Sequence changes in an antibody Fv against a fimbrial-type adhesion domain

The target is a fimbrial-type adhesion domain-containing protein from Pseudomonadota.

Target sequence (residues cited without a prefix): MPTQNVLLQDTPLGKFRGVGSTAGTKTFQVRIDNCPKGFNQISYKLSPVGGVIAGSPGVLPLEAGSTVSGVSIRITDSQGAPAAFDTATKVEGYDKEAGGSYSIPMQASYIQTDATMKPGTVKGSLNVVLEYQ

Starting Fv (heavy chain H: and light chain L:, each numbered sequentially): VH: EVQLQESGPSLVKPSQTLSLTCSVTGDSISSNNVSWIRKFPGNKLEYMGYIDSGGNTKYHPSLKSRISITRDTSKNQHYLQLSSVTTEDTATYYCANNREGYWGEGTLVTVSA VL: DIVLTQSPATLSVTPGDSVSLSCRASQSVGKFLHWYQQKSHESPRLLIKYASTSVSGIPSRFSGSGSGTDFTLSINSVETEDFGMYFCQQFYGFIVTFGGGTKLEIK

Predicted starting complex, target first:
């Protein structure tokens, strides 16, 4: 999969209302290009770089070099439900006869992960793994 | 396969600091994201906290004033410190990998005068 | 905190029986619940993730169902190796919590 960059706007720490609160939500599309025809279905898995954080569904671990403290990034589906990591999700609308390209709408937000926060840079990464069946 | 192993003293006196080490072997990518869980007598489990790949920690609120989770990435080791222990901190302590759900064998720590 | 209530506390069965273990959450956790097994003298082992997703290396006789507040772990045709403790873990809430466990024992 080609790399996609999602840039969230700078968000003041004063916007957070306690642990678990979110701010700065941005919608984006996971693009799945040039899918081959002839499969029964295509699925994708969202795999965070650096592992999966317990007790914070959809939350990415920060990449090394991030300078923020107490804030991270949460990934949700288009309905706002936190992403389920490392679990196959069917690509809706896959056309076995034509293949093609597909877009999966998602959201990214800052999320407060600790009562004490320190401003800084926030970066997280997510691999999209395709499965053909 | 990732393997996790807890080590440290099995007996700690009240008011002292409990210090444990989690050594991680196998897939080195998973070694940077470790949780600590304890099981009390009577089989009740408590999630104590974690450290993530960026070094961020999250602690159970009831423990936040007494707990510290740190790591040494060059040694693939994670450390738990719990200060000012009482007999109520007697438990089997586990470290665990969050992604794959692998837990160490656990180490029983008894807090007794 | 989100309280997870497991029932029954102890379940006595004969190998070959099929059983269901219950986990009820005090508020909705969506599908953000895992099931673990801990046999005597062994480390806990992840059985089911996200309420119903199978885990590689776990026998197919283990399955999970439910979402929201009511969850079930099912074991089809219990084998002698299945005896031990079973517990659920929610990770929807900021504070991760566990159920009190169900002991599966031989009748």
């Amino acid at each position: 999969m080609p790399t996609q960059n999602v840039l969230l706007q700078d968000t003041p720490l004063g916007k957070f209302r306690g642990v678990g609160s979110t701010a700065g939500t941005k919608t984006f599309q996971v693009r799945i290009d040039n899918c081959p025809k002839g499969f029964n279905q295509i699925s994708y898995k969202l795999s965070p770089v650096g592992g999966v954080i317990a007790g914070s569904p959809g939350v990415l671990p920060l990449e090394a070099g991030s300078t923020v403290s107490g804030v991270s990034i949460r990934i949700t589906d288009s309905q706002g439900a936190p992403a389920a990591f490392d679990t196959a999700t069917k690509v809706e609308g896959y056309d076995k006869e034509a293949g093609g390209s597909y877009s999966i709408p998602m959201q990214a937000s800052y999320i407060q992960t600790d009562a004490t926060m320190k401003p800084g840079t926030v970066k997280g990464s997510l691999n999209v793994v395709l499965e053909y069946q | 396969e990732v393997q996790l192993q807890e080590s440290g003293p099995s007996l700690v006196k009240p008011s002292q600091t409990l210090s444990l080490t989690c050594s991680v072997t196998g897939d080195s990518i998973s070694s940077n994201n470790v949780s600590w869980i304890r099981k009390f007598p009577g089989n009740k489990l408590e999630y104590m906290g974690y450290i993530d790949s960026g070094g961020n920690t999250k602690y159970h609120p009831s423990l936040k004033s007494r707990i510290s989770i740190t790591r040494d990435t060059s040694k693939n080791q994670h450390y738990l410190q719990l200060s000012s222990v009482t007999t109520e901190d007697t438990a089997t302590y586990y470290c665990a990998n969050n992604r794959e759900g692998y837990w160490g064998e656990g180490t029983l720590v008894t807090v007794s005068a | 905190d989100i309280v997870l209530t497991q029932s029954p506390a102890t379940l006595s069965v004969t190998p070959g029986d099929s059983v269901s273990l219950s986990c009820r959450a005090s508020q909705s956790v969506g599908k953000f619940l895992h099931w673990y097994q801990q046999k005597s003298h062994e480390s806990p082992r992840l059985l089911i993730k996200y309420a119903s997703t199978s885990v590689s290396g776990i026998p197919s006789r283990f399955s999970g169902s439910g979402s929201g507040t009511d969850f079930t772990l099912s074991i089809n045709s219990v084998e002698t190796e299945d005896f031990g403790m079973y517990f659920c873990q929610q990770f929807y809430g900021f504070i991760v919590t566990f159920g009190g466990g169900t002991k599966l024992e031989i009748k």

All structures and outcomes here are computational predictions, and none comes from an experiment.

Step 1 changes S to G at position H:53 and T to Q at position L:53, and is predicted to be strongly deleterious. In the starting design, H:S53 in CDR-H2 rests against target G50 and hydrogen bonds to the backbone of L62, while L:T53 in CDR-L2 only grazes T87. The variant cannot be placed reliably on the target, so its contacts offer no explanation and neither change can be singled out. The starting sequence remains the working design.

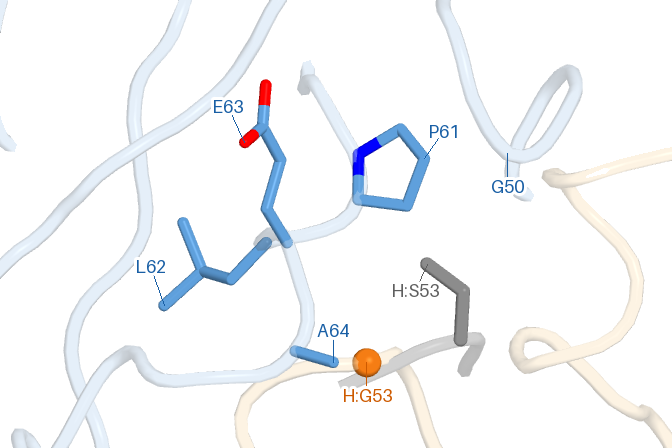
S to G at position H:53 near target G50, P61 and L62, with the old side chain in gray, the new one in orange and target residues in blue. Dashes in these pictures mark polar contacts in a single prediction; the discussion ignores those that don't recur across predictions.

Step 2 combines F to Y at position L:32 with Y to F at position L:50, and the predicted effect is strongly deleterious. L:F32 in CDR-L1 lies against target P57 and P82. L:Y50 in CDR-L2 contacts A84 and hydrogen bonds to the backbone of F85. The pair adds a hydroxyl beside two prolines and removes one that probably makes the F85 bond. Either could be costly, but the new binding geometry is uncertain, and both changes are dropped.

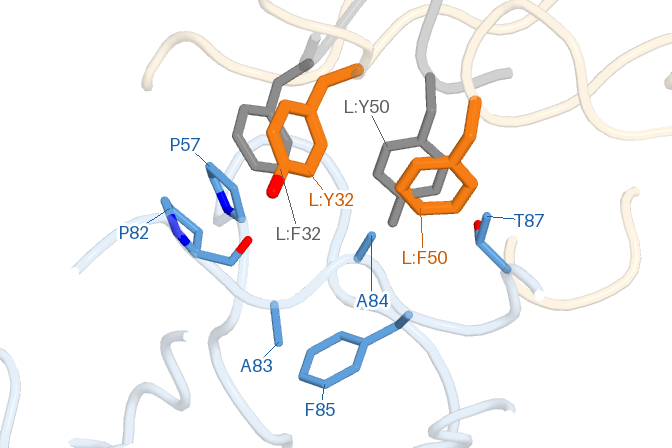
F to Y at position L:32 and Y to F at position L:50, with target P57, P82, A84 and F85.

In step 3, F to L at position L:91 and V to E at position L:96 are together predicted to be strongly deleterious. Of these CDR-L3 residues, L:F91 lightly touches target G55, S56 and P57, and L:V96 sits against A54. No dependable complex is obtained for the variant, which is discarded. A charged glutamate plausibly suits the methyl group of A54 less well than valine does, although the leucine may also contribute.

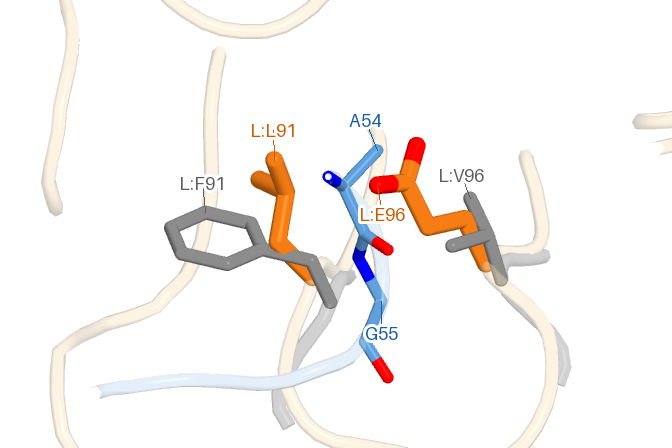
F to L at position L:91 and V to E at position L:96, overlaid on the earlier design's pose beside target A54 and G55.

Step 4 introduces T to R at position H:57 and R to T at position H:99, a pair predicted to be deleterious. H:T57 in CDR-H2 has no consistent target contact. H:R99 in CDR-H3 hydrogen bonds to the backbone of target P48, lies along G51, V52 and D86, and forms a salt bridge with D86. Threonine has neither the reach nor the charge of arginine, which may explain the result, but the variant's placement is unresolved. Neither change is kept.

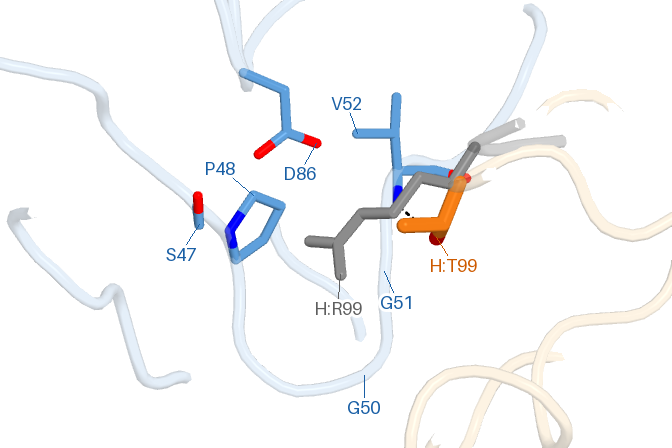
R to T at position H:99, with target P48, G51, V52 and D86.

Step 5 changes F to A at position L:91 and Y to H at position L:92, and is predicted to be strongly beneficial. L:A91 grazes target G55, S56 and P57 just as the phenylalanine does, and L:H92 adds a faint contact with S56 to the tyrosine's with P57. The clearer difference is next door, where L:G93 gains a backbone-to-backbone hydrogen bond with S56. Reduced bulk may let CDR-L3 settle against this target loop, though the two changes are not separated. Both enter the working design.

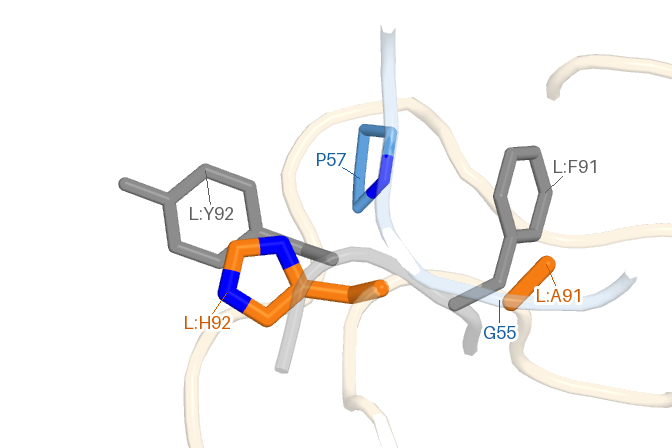
F to A at position L:91 and Y to H at position L:92, with target G55 and P57.

For step 6, S to T at position H:31 with N to L at position H:98, the prediction is strongly deleterious. H:S31 in CDR-H1 only brushes target V49, G50 and G51. H:N98 in CDR-H3 hydrogen bonds to the backbone of V52 and contacts A54. Leucine is close to asparagine in size but lacks its polar amide, so loss of that bond is a possible cause. The variant has no reliable pose in which to check this, and it is set aside.

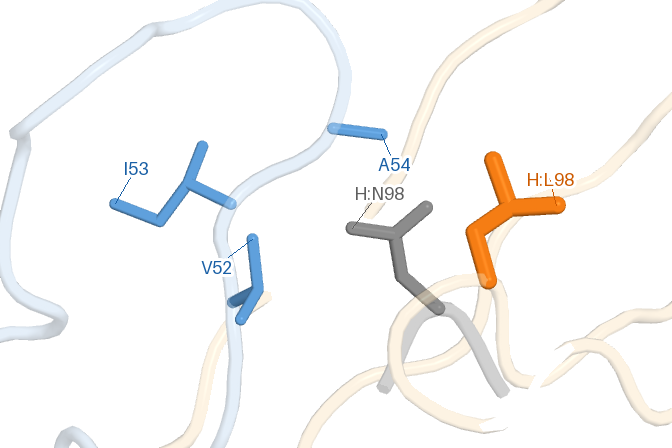
N to L at position H:98, with target V52, I53 and A54.

Step 7 pairs N to L at position H:56 with N to Y at position H:98, and is predicted to be strongly deleterious. H:N56 in CDR-H2 makes only marginal contact with target L62 and V68, whereas H:N98 holds the bond to V52. The new contacts cannot be assigned, and the working design stands. Together with step 6, this suggests that the site beside V52 prefers a compact amide to an aliphatic or aromatic side chain, although H:98 never changes alone.

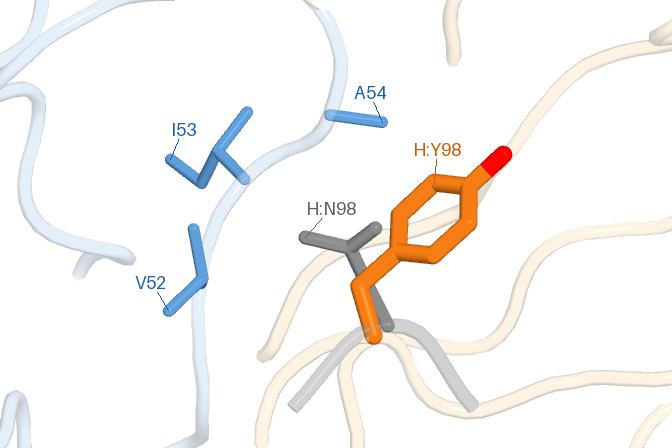
N to Y at position H:98, with target V52, I53 and A54.

In step 8, S to V at position H:53 and F to R at position L:94 are predicted to be strongly deleterious in combination. H:S53 bonds to the backbone of target L62, and L:F94 in CDR-L3 covers a largely nonpolar patch formed by V19, G20, S56, I111 and T113. Arginine would bring a charge to that patch, and branched valine might crowd CDR-H2. Both readings are tentative because the variant lacks a well-defined pose. It is not retained.

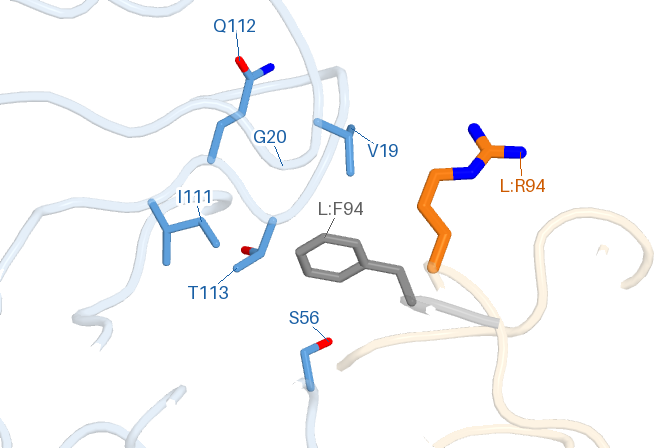
F to R at position L:94, with target V19, G20, S56, I111 and T113.

Step 9 changes Y to K at position L:50 and H to N at position L:92, with a strongly deleterious predicted effect. L:Y50 rests on target A84 and T87 and bonds to the F85 backbone, while L:H92 only skims S56 and P57. A flexible, charged lysine is probably a poor substitute for a ring that provides both a flat surface and a fixed hydroxyl. The modelled complex is too uncertain to confirm this, and the pair is dropped.

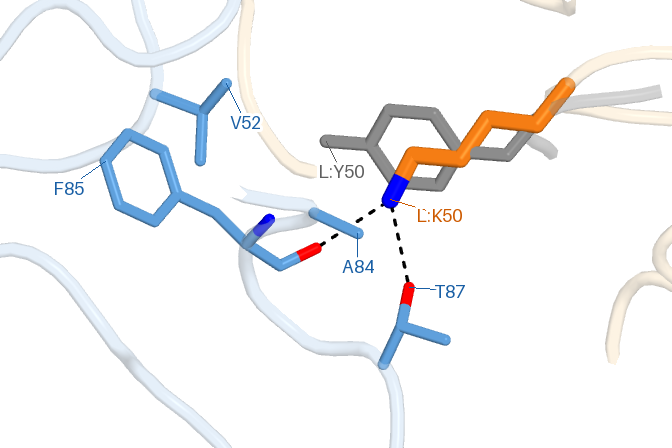
Y to K at position L:50, with target A84, F85 and T87.

Step 10, K to I at position L:31 and H to Y at position L:92, is predicted to be beneficial. L:K31 in CDR-L1 has no stable target contact, and isoleucine just reaches target A84. The restored L:Y92 packs against P57, which histidine only brushes. An aromatic ring on proline is a common favorable pairing, and both changes add nonpolar contact, so either may account for the gain. Both are carried forward.

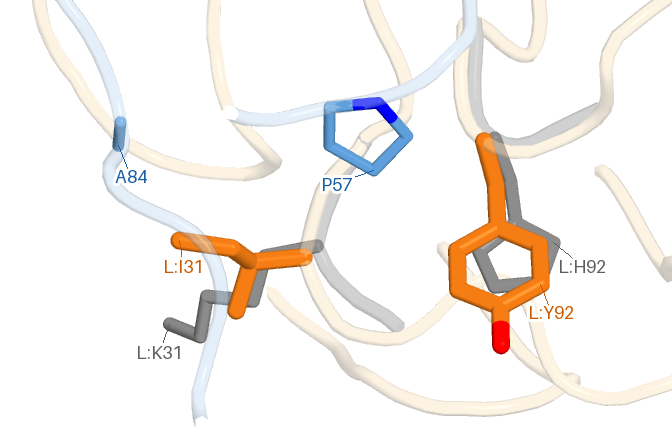
K to I at position L:31 and H to Y at position L:92, with target P57 and A84.

Step 11 combines R to G at position H:99 with T to Q at position L:53, and is predicted to be strongly deleterious. Glycine keeps only a faint contact with target V52, giving up the P48 hydrogen bond, the D86 salt bridge and the arginine's packing. Neighboring H:N98 also loses contact with A54. L:Q53 forms a hydrogen bond to T87, which threonine only grazes, but this apparently cannot offset the losses in CDR-H3. The working design is unchanged.

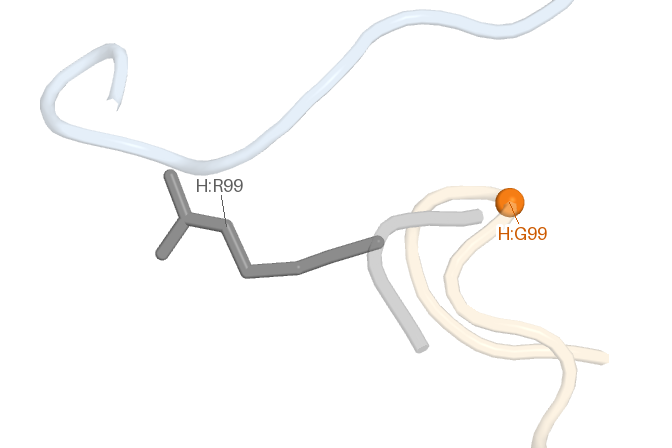
R to G at position H:99, with the earlier binder overlaid on the new pose and no target residue near enough to draw.

In step 12, G to L at position H:54 together with Y to R at position L:50 is predicted to be strongly deleterious. H:L54 in CDR-H2 gains packing against target V49, G50 and E63 but loses the glycine's main-chain bond to L62, whose backbone now bonds to H:N56. L:R50 hydrogen bonds to T87, replacing the tyrosine's F85 bond and its packing on A84, F85 and T87. Elsewhere, H:R99 no longer rests on G51 and V52, and framework residue L:K49 loses its bond to the D86 backbone. These scattered losses suggest that the Fv sits differently on the target, and neither change is kept.

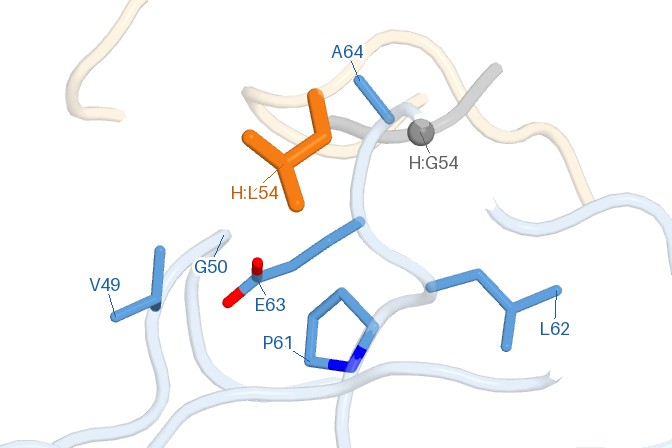
G to L at position H:54, with target V49, G50, L62 and E63.

Step 13 changes S to G at position H:53 and I to P at position L:95, and the pair is predicted to be beneficial. Where serine now simply rests against target G50, H:G53 forms a main-chain hydrogen bond with it. H:N56 takes over from H:G54 in bonding to the L62 backbone. Neither residue at L:95 steadily contacts the target, but nearby L:A91 gains a main-chain bond to G55. Packing of H:N98 on A54 and of L:F32 on A84 is lost.

Glycine may allow CDR-H2 to adjust while proline shapes CDR-L3. The same glycine appears in the deleterious pair of step 1, so the outcome depends on the accompanying change or the surrounding sequence. Both changes join the working design.

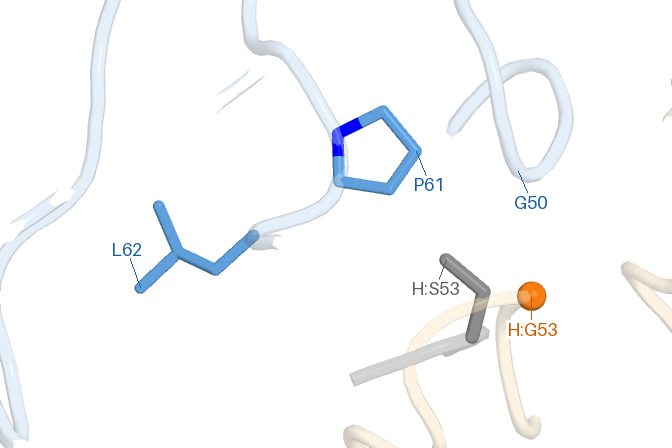
S to G at position H:53, with target G50, P61 and L62.

Step 14 introduces F to N at position L:32 and G to Y at position L:93, and is predicted to be strongly deleterious. Asparagine loses the phenylalanine's packing on target P57, while L:Y93, like glycine, only grazes G55. The heavy chain contacts also rearrange. H:N33 in CDR-H1 trades its G51 packing and V52 bond for a bond to the G50 backbone, H:G53 loses its G50 bond, and H:D52 and H:G54 gain bonds to the L62 backbone. Removing one ring or crowding CDR-L3 with another may shift the whole Fv, and the variant is discarded.

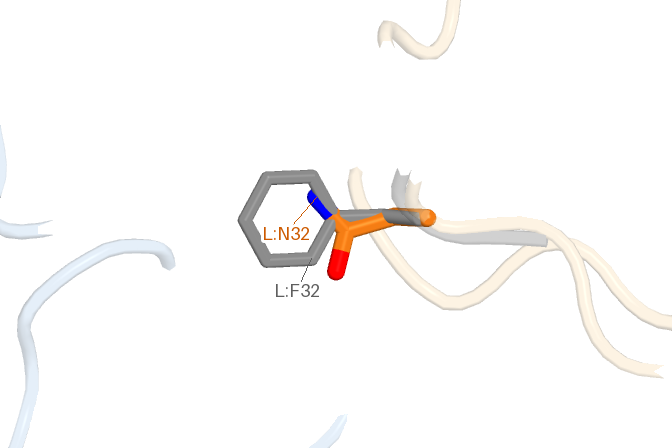
F to N at position L:32, with the earlier binder overlaid on the new pose and no target residue near enough to draw.

The best design is the product of step 13, which has a confidently modelled interface and is predicted to improve greatly on the start. Its net changes are S to G at position H:53, K to I at position L:31, F to A at position L:91 and I to P at position L:95.

Final sequence: VH: EVQLQESGPSLVKPSQTLSLTCSVTGDSISSNNVSWIRKFPGNKLEYMGYIDGGGNTKYHPSLKSRISITRDTSKNQHYLQLSSVTTEDTATYYCANNREGYWGEGTLVTVSA VL: DIVLTQSPATLSVTPGDSVSLSCRASQSVGIFLHWYQQKSHESPRLLIKYASTSVSGIPSRFSGSGSGTDFTLSINSVETEDFGMYFCQQAYGFPVTFGGGTKLEIK

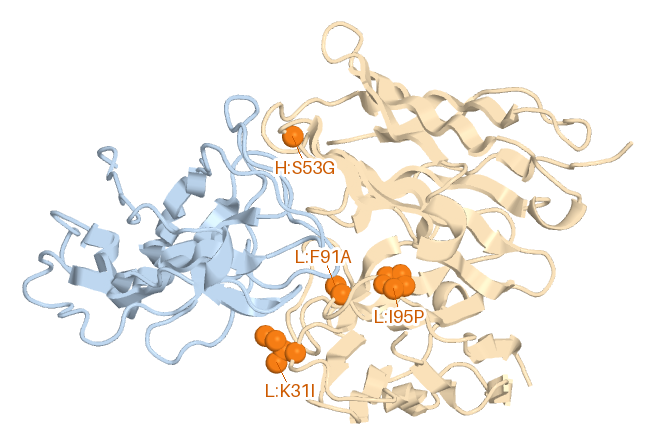
The final complex, with the target in pale blue, the binder in pale orange and side chains that differ from the start as orange spheres.

The predictions favor a binder that hydrogen bonds to the exposed backbone of this target's loops, largely through small or polar residues. H:G53 pairs with G50, H:N33 with V52, H:N56 with L62, and the main chains of L:A91 and L:F94 with G55. Long, basic side chains suit the region around D86, where H:R99 forms the salt bridge and also reaches P48, and L:K49 bonds to the backbone. Rings suit the nonpolar surfaces, with L:F32 and L:Y92 on P57, H:Y50 on I53, H:Y47 joining L:V96 on A54, and L:Y50 covering A84 and T87 while bonding to F85.

Because the changes come in pairs, preferences at single positions remain inferences. Within that limit, the predictions favor keeping asparagine at H:98 and small residues at H:53, H:54, L:91 and L:93. They disfavor shortening H:R99, replacing L:Y50 or L:F32, and placing a charge at L:94 or L:96.